# Reshaping a helical minibinder against a phasin

The surface this binder covers consists of two helices of a Hyphomicrobiales phasin and the short loop between them. Aromatic and aliphatic side chains run along it, interspersed with serines, threonines, glutamines and a few charged residues. The 63-residue minibinder lays two helices of its own across this patch. All structures and binding effects described here come from computer prediction, and none from the bench.

Target sequence: MIKSFEEISKTNKEVMDSSLKSYASLTKGMQTIAAEATDFSKSQYETGTAAFEKLTATKSVEKAMEVQTEYAKSAYEAMVAQATKMSELYMNVAKEAFQPFEAFVPAAATPAAKTTK

Starting binder: SGRRYRRMERLARKAIDRLRELGEEDGDYEGASYLIDPLIAQFNALAPVILAEDALDDADNNN

Predicted complex (target, then binder):
Amino acid sequence: MIKSFEEISKTNKEVMDSSLKSYASLTKGMQTIAAEATDFSKSQYETGTAAFEKLTATKSVEKAMEVQTEYAKSAYEAMVAQATKMSELYMNVAKEAFQPFEAFVPAAATPAAKTTK
Amino acid sequence: SGRRYRRMERLARKAIDRLRELGEEDGDYEGASYLIDPLIAQFNALAPVILAEDALDDADNNN
């Protein structure tokens, strides 16, 4: 043991407090991710049904080709944007979940996080 | 209850029927087939998402 009992006891309390804050942040982050996935699902249902409705009213193969091509491009772009957004949300959730533990990281290991305690 | 799934399936079926009809009218079965196959693929890609939304609505209605 390199630390006194009092320092160990204080550190244990600080780790517990940081763990509780991390858990709360993770829970909130998961709720945000779930809400975003739900919103994307509703948007894809609306966009998909609108595209199918347009196709039922087309009067030529050329027009149908235009409708299908526009929908396919839009759907692909939306999926890429959603994947990017979800990746960023996941990374931000991880960062926020780690943030309560930053006080335990030595300054040399995190040169941008100097501060104070 | 699957209301969103059934509505989307109905619209997809109508769109497939329309594309088949246009292929017959224009004498372009290959062009119509090129449009129908991706339409079916898009419907199959949306189906799990829409079924999940219907399942969430069913859970809310049971509360």
């Amino acid at each position: 043991m390199i630390k006194s009992f009092e320092e160990i006891s204080k550190t244990n309390k600080e780790v517990m407090d940081s763990s509780l804050k991390s858990y709360a942040s993770l829970t909130k982050g998961m709720q945000t991710i779930a809400a975003e996935a739900t919103d994307f699902s509703k948007s894809q249902y609306e966009t998909g049904t609108a595209a199918f409705e347009k196709l039922t009213a087309t009067k030529s193969v050329e027009k149908a080709m235009e409708v299908q091509t526009e929908y396919a491009k839009s759907a692909y772009e939306a999926m890429v944007a959603q994947a990017t957004k979800m990746s960023e949300l996941y990374m931000n959730v991880a960062k926020e979940a780690f943030q309560p533990f930053e006080a335990f990281v030595p300054a040399a290991a995190t040169p941008a996080a100097k501060t104070t305690k | 209850s699957g209301r969103r799934y059934r509505r989307m399936e109905r619209l997809a079926r109508k769109a497939i029927d329309r594309l088949r009809e246009l292929g017959e009218e224009d004498g372009d079965y290959e062009g119509a087939s090129y449009l129908i196959d991706p339409l079916i693929a898009q419907f199959n890609a949306l189906a799990p998402v829409i079924l999940a939304e219907d399942a969430l609505d069913d859970a809310d209605n049971n509360n």

Each step makes one or two substitutions in the running best, which is initially the starting binder.

## Step 1: R4E/M8F

On the binder's first helix, Arg4 rests against target Tyr45, while Met8 touches target Tyr45, Thr49 and Phe52. In this binder, R4E/M8F is predicted to reduce binding, so the start stays. The variant cannot be placed reliably on the target. A rigid ring may crowd the aromatic patch, but the charge reversal could also be responsible.

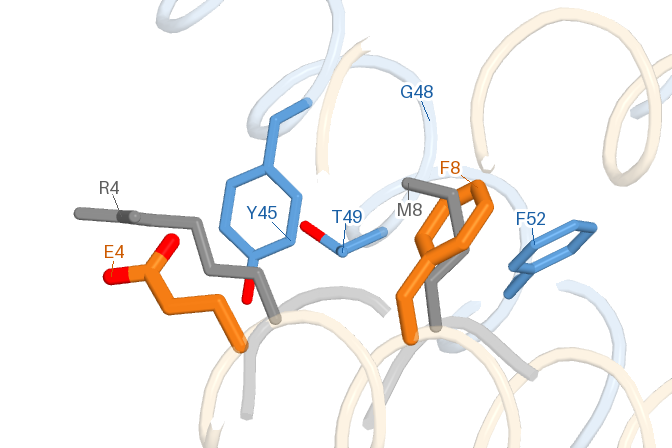
R4E/M8F near target Tyr45, Thr49 and Phe52, with old side chains gray, new ones orange and target residues blue. In every panel, a dashed line is a polar contact in that particular model; a bond that most other predictions lack is treated as absent in the text.

## Step 2: E53L

Binder Glu53, on the second helix, lies against target Ser41. In terms of predicted binding, E53L is an improvement over the running best and is carried forward. Leucine keeps that contact and adds target Lys42, while elsewhere binder Arg7 gains a hydrogen bond to target Thr49. Leucine probably suits the hydrocarbon stem of the lysine and avoids the cost of partly burying a carboxylate.

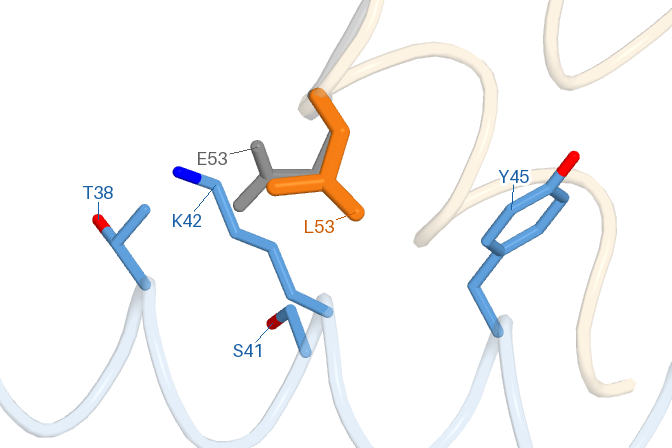
E53L beside target Thr38, Ser41, Lys42 and Tyr45.

## Step 3: R18K

Arg18, on the binder's first helix, touches target Thr56 and hydrogen-bonds to the backbone of target Thr58. Given R18K, the variant is expected to roughly equal the running best in binding, and arginine stays. Lysine keeps the Thr56 contact without the hydrogen bond, suggesting that this bond is dispensable.

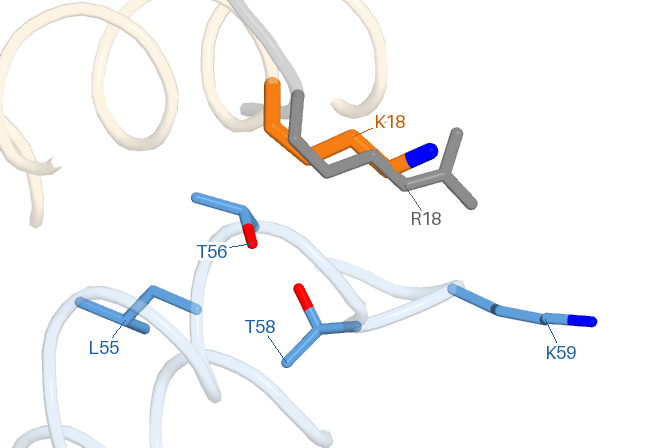
R18K beside target Leu55, Thr56, Thr58 and Lys59.

## Step 4: I50N/L53Q

On the binder's second helix, Ile50 covers target Tyr45, and Leu53 covers target Ser41 and Lys42. Here I50N/L53Q sharply reduces predicted binding and is dropped. Neither amide holds a steady contact, and binder Arg7 loses its salt bridge to target Glu53. This patch seems to prefer nonpolar partners, though the two effects cannot be separated.

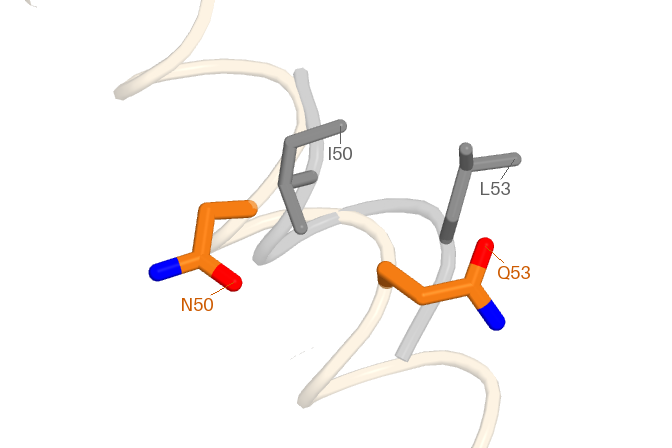
I50N/L53Q, with the old binder laid onto the new pose and no target residue near enough to draw.

## Step 5: R4L/R18Y

Binder Arg4 meets target Tyr45, and binder Arg18 meets target Thr56 and Thr58. For modelled binding, R4L/R18Y is a step backward from the running best. Both replacements preserve those contacts, and the tyrosine adds target Leu55. However, binder Lys14 and Ala15 lose touch with target Thr56 and Leu55, respectively, so the ring may be displacing its neighbours. Both arginines stay.

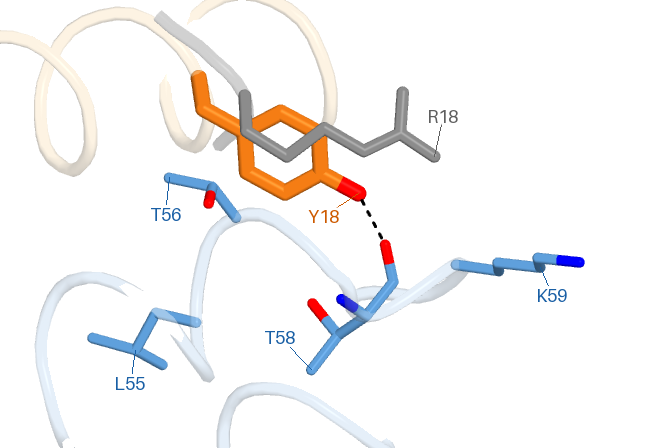
R18Y beside target Leu55, Thr56, Thr58 and Lys59.

## Step 6: R4M

This time binder Arg4, against target Tyr45, changes alone. With R4M, the variant is expected to bind about as well as the running best, which stands. Methionine also lies on the ring, implying that the contact depends more on a hydrocarbon chain than on positive charge.

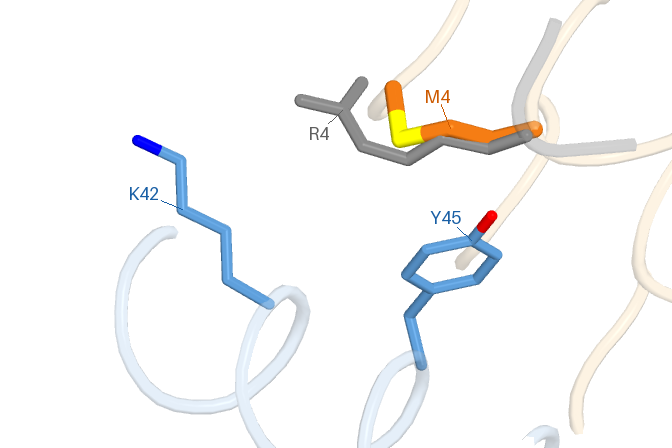
R4M near target Lys42 and Tyr45.

## Step 7: L39K

Leu39, on the binder's second helix, touches target Phe52 and Leu55. In this binder, L39K does not appreciably alter predicted binding and is not kept. Lysine retains both contacts and hydrogen-bonds to target Gln68. That gain may be offset nearby, where binder Phe43 and Leu46 lose target Phe52 and Gln44, respectively.

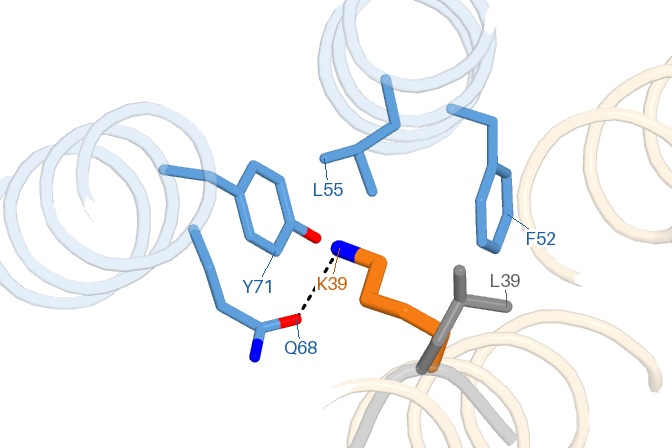
L39K among target Phe52, Leu55, Gln68 and Tyr71.

## Step 8: A15L/Q42S

Ala15 on the binder's first helix faces target Leu55, and Gln42 on its second touches target Phe52 and Tyr71. In terms of predicted binding, A15L/Q42S is a large step backward and is discarded. Leucine spreads over target Phe52, Leu55 and Thr56, while serine no longer reaches Tyr71. Extra bulk may wedge the helices apart, the glutamine's reach may be missed, or both.

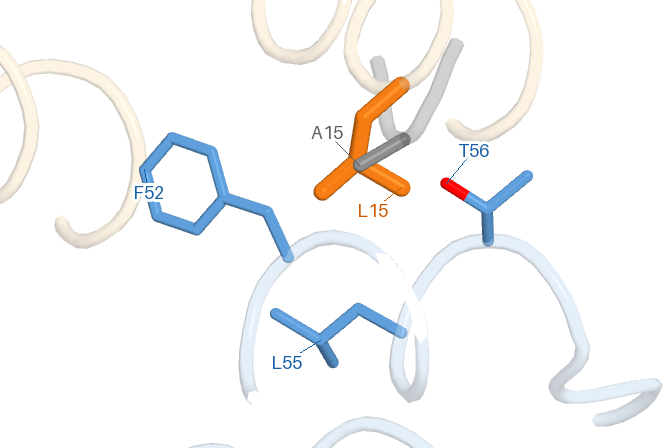
A15L against target Phe52, Leu55 and Thr56.

## Step 9: L11F/L53F

Leu11, on the binder's first helix, contacts target Thr49 and Glu53, and binder Leu53 contacts target Ser41 and Lys42. Given L11F/L53F, the variant is expected to fall short of the running best in binding, so both leucines remain. The rings keep those partners and binder Phe53 adds target Thr38, but binder Arg7 loses its salt bridge and its bond to target Thr49. The larger side chains may disturb this polar network.

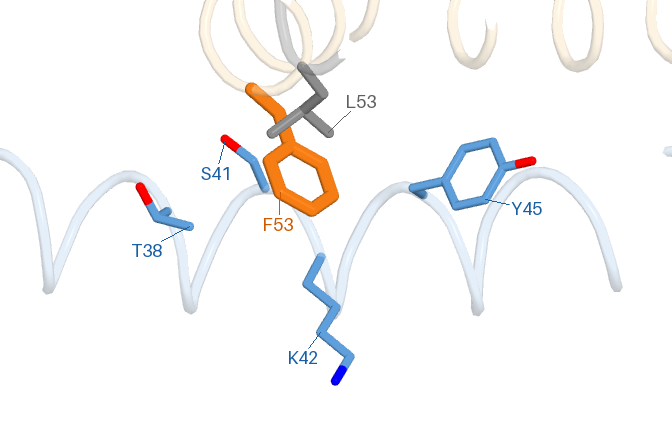
L53F beside target Thr38, Ser41, Lys42 and Tyr45.

## Step 10: L39V/V49G

Binder Leu39 sits against target Phe52 and Leu55, and Val49, further along the same helix, meets target Ser41. In this binder, L39V/V49G boosts predicted binding and becomes the running best. Valine retains only Phe52, and glycine hardly grazes Ser41. The contacts do not explain the gain, and neither substitution can be credited alone.

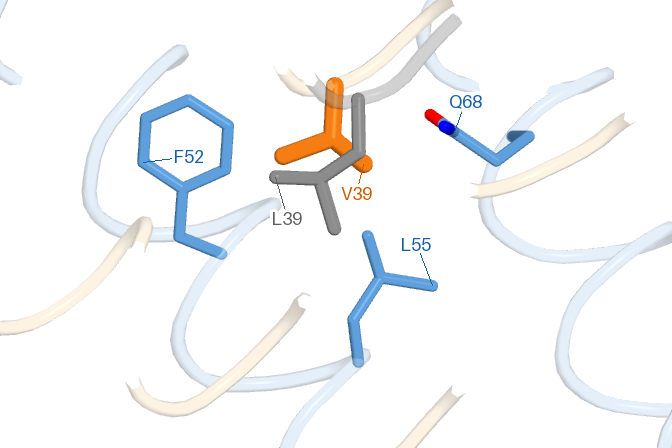
L39V near target Phe52, Leu55 and Gln68.

## Step 11: E9H/N61D

Binder Glu9, on the first helix, and Asn61, near the C-terminus, have no lasting target contact. For computed binding, E9H/N61D is neither a gain nor a loss, and it is left behind. The replacements also stay clear of the target, which probably explains the indifference.

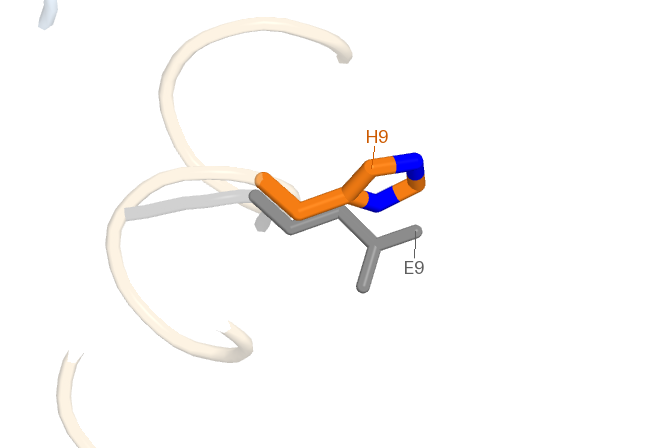
E9H, with no target residue close enough to draw.

## Step 12: R20L/G23A

Arg20 and Gly23 sit late in the binder's first helix, without steady target partners. Given R20L/G23A, binding is expected to roughly match the running best, which is retained. Neither new residue engages the target, and any helix stabilization from alanine brings no evident benefit.

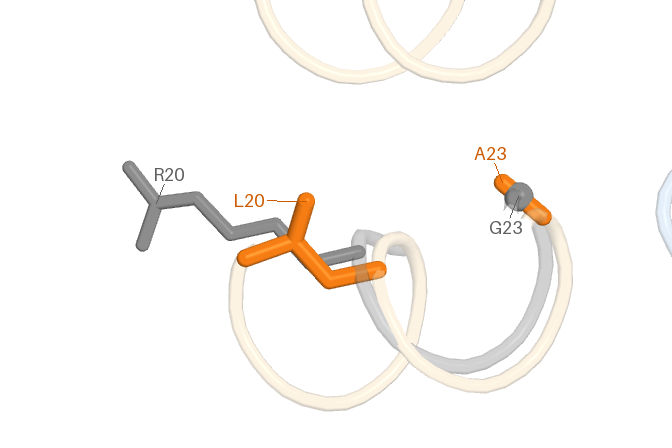
R20L/G23A, with no target residue within drawing range.

## Step 13: L22Y/V39Y

Binder Leu22 nestles against the target loop of Thr58, Lys59 and Ser60, while binder Val39 touches target Phe52. Here L22Y/V39Y greatly reduces predicted binding and is rejected. No dependable binding arrangement emerges. One or both tyrosines may be too bulky, though there are no contacts to confirm it.

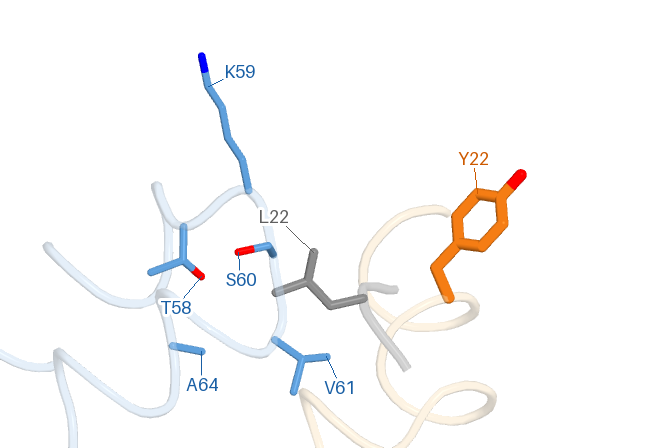
L22Y laid onto the earlier design's pose, near target Thr58, Lys59, Ser60 and Val61.

## Step 14: P38S/I50V

Pro38, within the binder's second helix, only brushes target Gln68, and binder Ile50 rests on target Tyr45. In terms of predicted binding, P38S/I50V improves on the running best and is carried forward. Serine hydrogen-bonds to Gln68, valine keeps Tyr45, and binder Asp26 and Asp28 gain interactions with target Val61. The new bond and a helix relieved of proline are plausible reasons, but valine may contribute too.

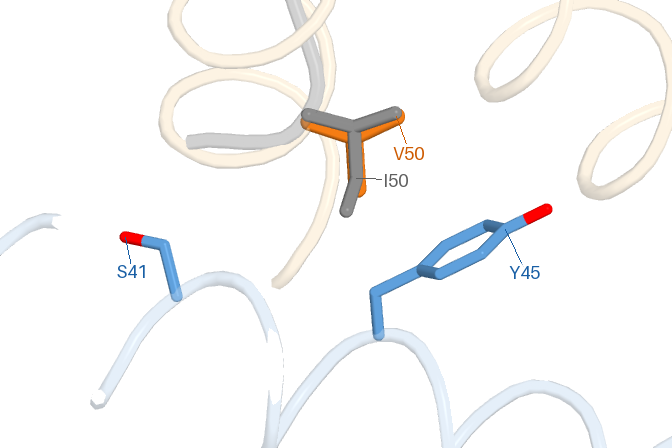
I50V beside target Ser41 and Tyr45.

## Step 15: V50P/L53Y

Binder Val50 contacts target Tyr45, next to binder Leu53 on target Ser41 and Lys42. Given V50P/L53Y, the variant is expected to fall far short of the running best in binding, and is set aside. Its position on the target is uncertain. Proline lacks the backbone NH needed for helical hydrogen bonding and may distort this segment, while tyrosine may add crowding.

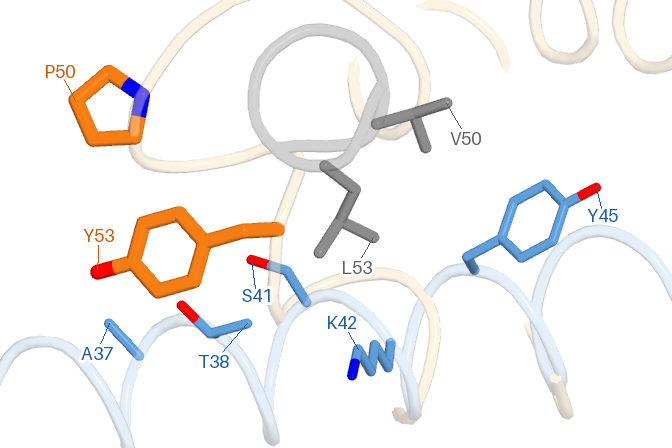
V50P/L53Y laid onto the earlier design's pose, near target Thr38, Ser41, Lys42 and Tyr45.

## Step 16: V39L/L56F

Binder Val39 touches target Phe52, and Leu56, late in the same helix, skims target Thr38. In this binder, V39L/L56F strongly reduces modelled binding and is not adopted. The restored leucine still meets Phe52, but the new phenylalanine finds no steady partner. Binder Arg7 loses its bond to target Tyr45, and binder Leu11 loses target Thr49 and Phe52. This suggests a shift of the first helix, which either substitution might cause.

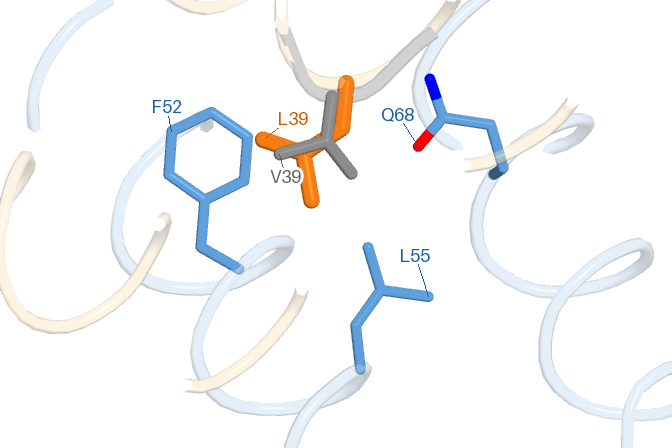
V39L near target Phe52, Leu55 and Gln68.

## Step 17: D26E

Asp26, at the end of the binder's first helix, touches target Val61 and hydrogen-bonds to its backbone. For predicted binding, D26E is neither a gain nor a loss, so aspartate stays. Glutamate makes the same interactions, so this edge apparently accommodates either length.

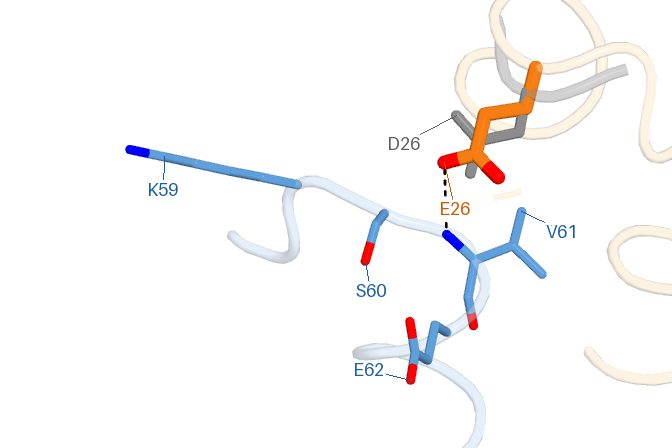
D26E beside target Lys59, Ser60, Val61 and Glu62.

## Step 18: A12K/Q42E

Ala12, on the binder's first helix, faces target Phe52. Binder Gln42 touches target Phe52 and Tyr71 and hydrogen-bonds to the target's Gln68 and Gly48 backbone. With A12K/Q42E, binding is expected to fall far below the running best, and the pair is dropped. No trustworthy complex is predicted. Both substitutions would probably bury charge beside Phe52, and a glutamate carboxylate cannot donate hydrogen bonds as glutamine does.

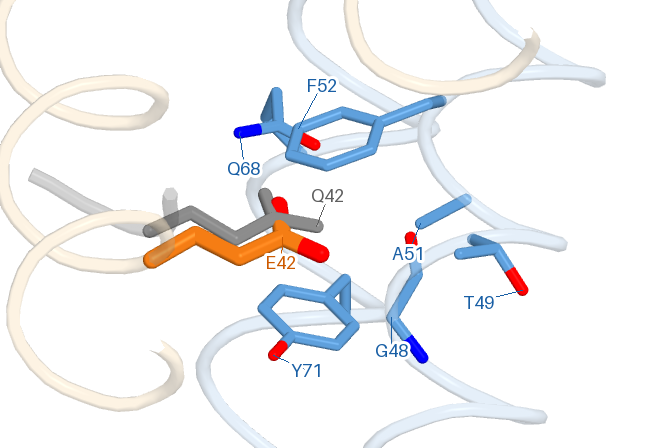
Q42E laid onto the earlier design's pose, among target Gly48, Phe52, Gln68 and Tyr71.

## The resulting design

The overall best carries P38S/L39V/V49G/I50V/E53L. It is predicted to bind far better than the start, with a confidently modelled interface.

Final binder: SGRRYRRMERLARKAIDRLRELGEEDGDYEGASYLIDSVIAQFNALAPGVLALDALDDADNNN

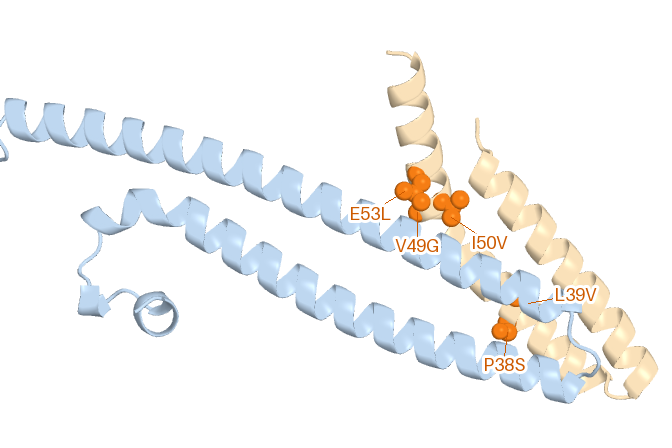
The whole final complex, with the target pale blue, the binder pale orange and side chains that differ from the start as orange spheres.

## What this target wants

The predictions favor small to medium nonpolar side chains along the target helices. Binder Met8, Leu11, Ala12 and Val39 surround target Phe52, binder Ala15 faces target Leu55, and binder Val50 covers target Tyr45. Leucine at binder position 53, against target Ser41 and Lys42, is the only gain traced to a single substitution. At the other end, binder Leu22 covers the target loop and binder Leu35 the helix after it.

The favored polar residues have specific partners: binder Arg7 with target Tyr45 and Glu53, binder Ser38 and Gln42 with target Gln68, and either acid at binder position 26 with the target's Val61 backbone. The binder tolerates methionine at 4 and lysine at 18 or 39, while the substitutions away from the interface make little predicted difference.

The cautions rest on paired substitutions and are therefore less certain for any one position. The predictions disfavor swapping the binder's aliphatic interface residues for aromatics, enlarging Ala12 or Ala15, shortening or charging Gln42, placing amides at 50 and 53, and putting proline at 50.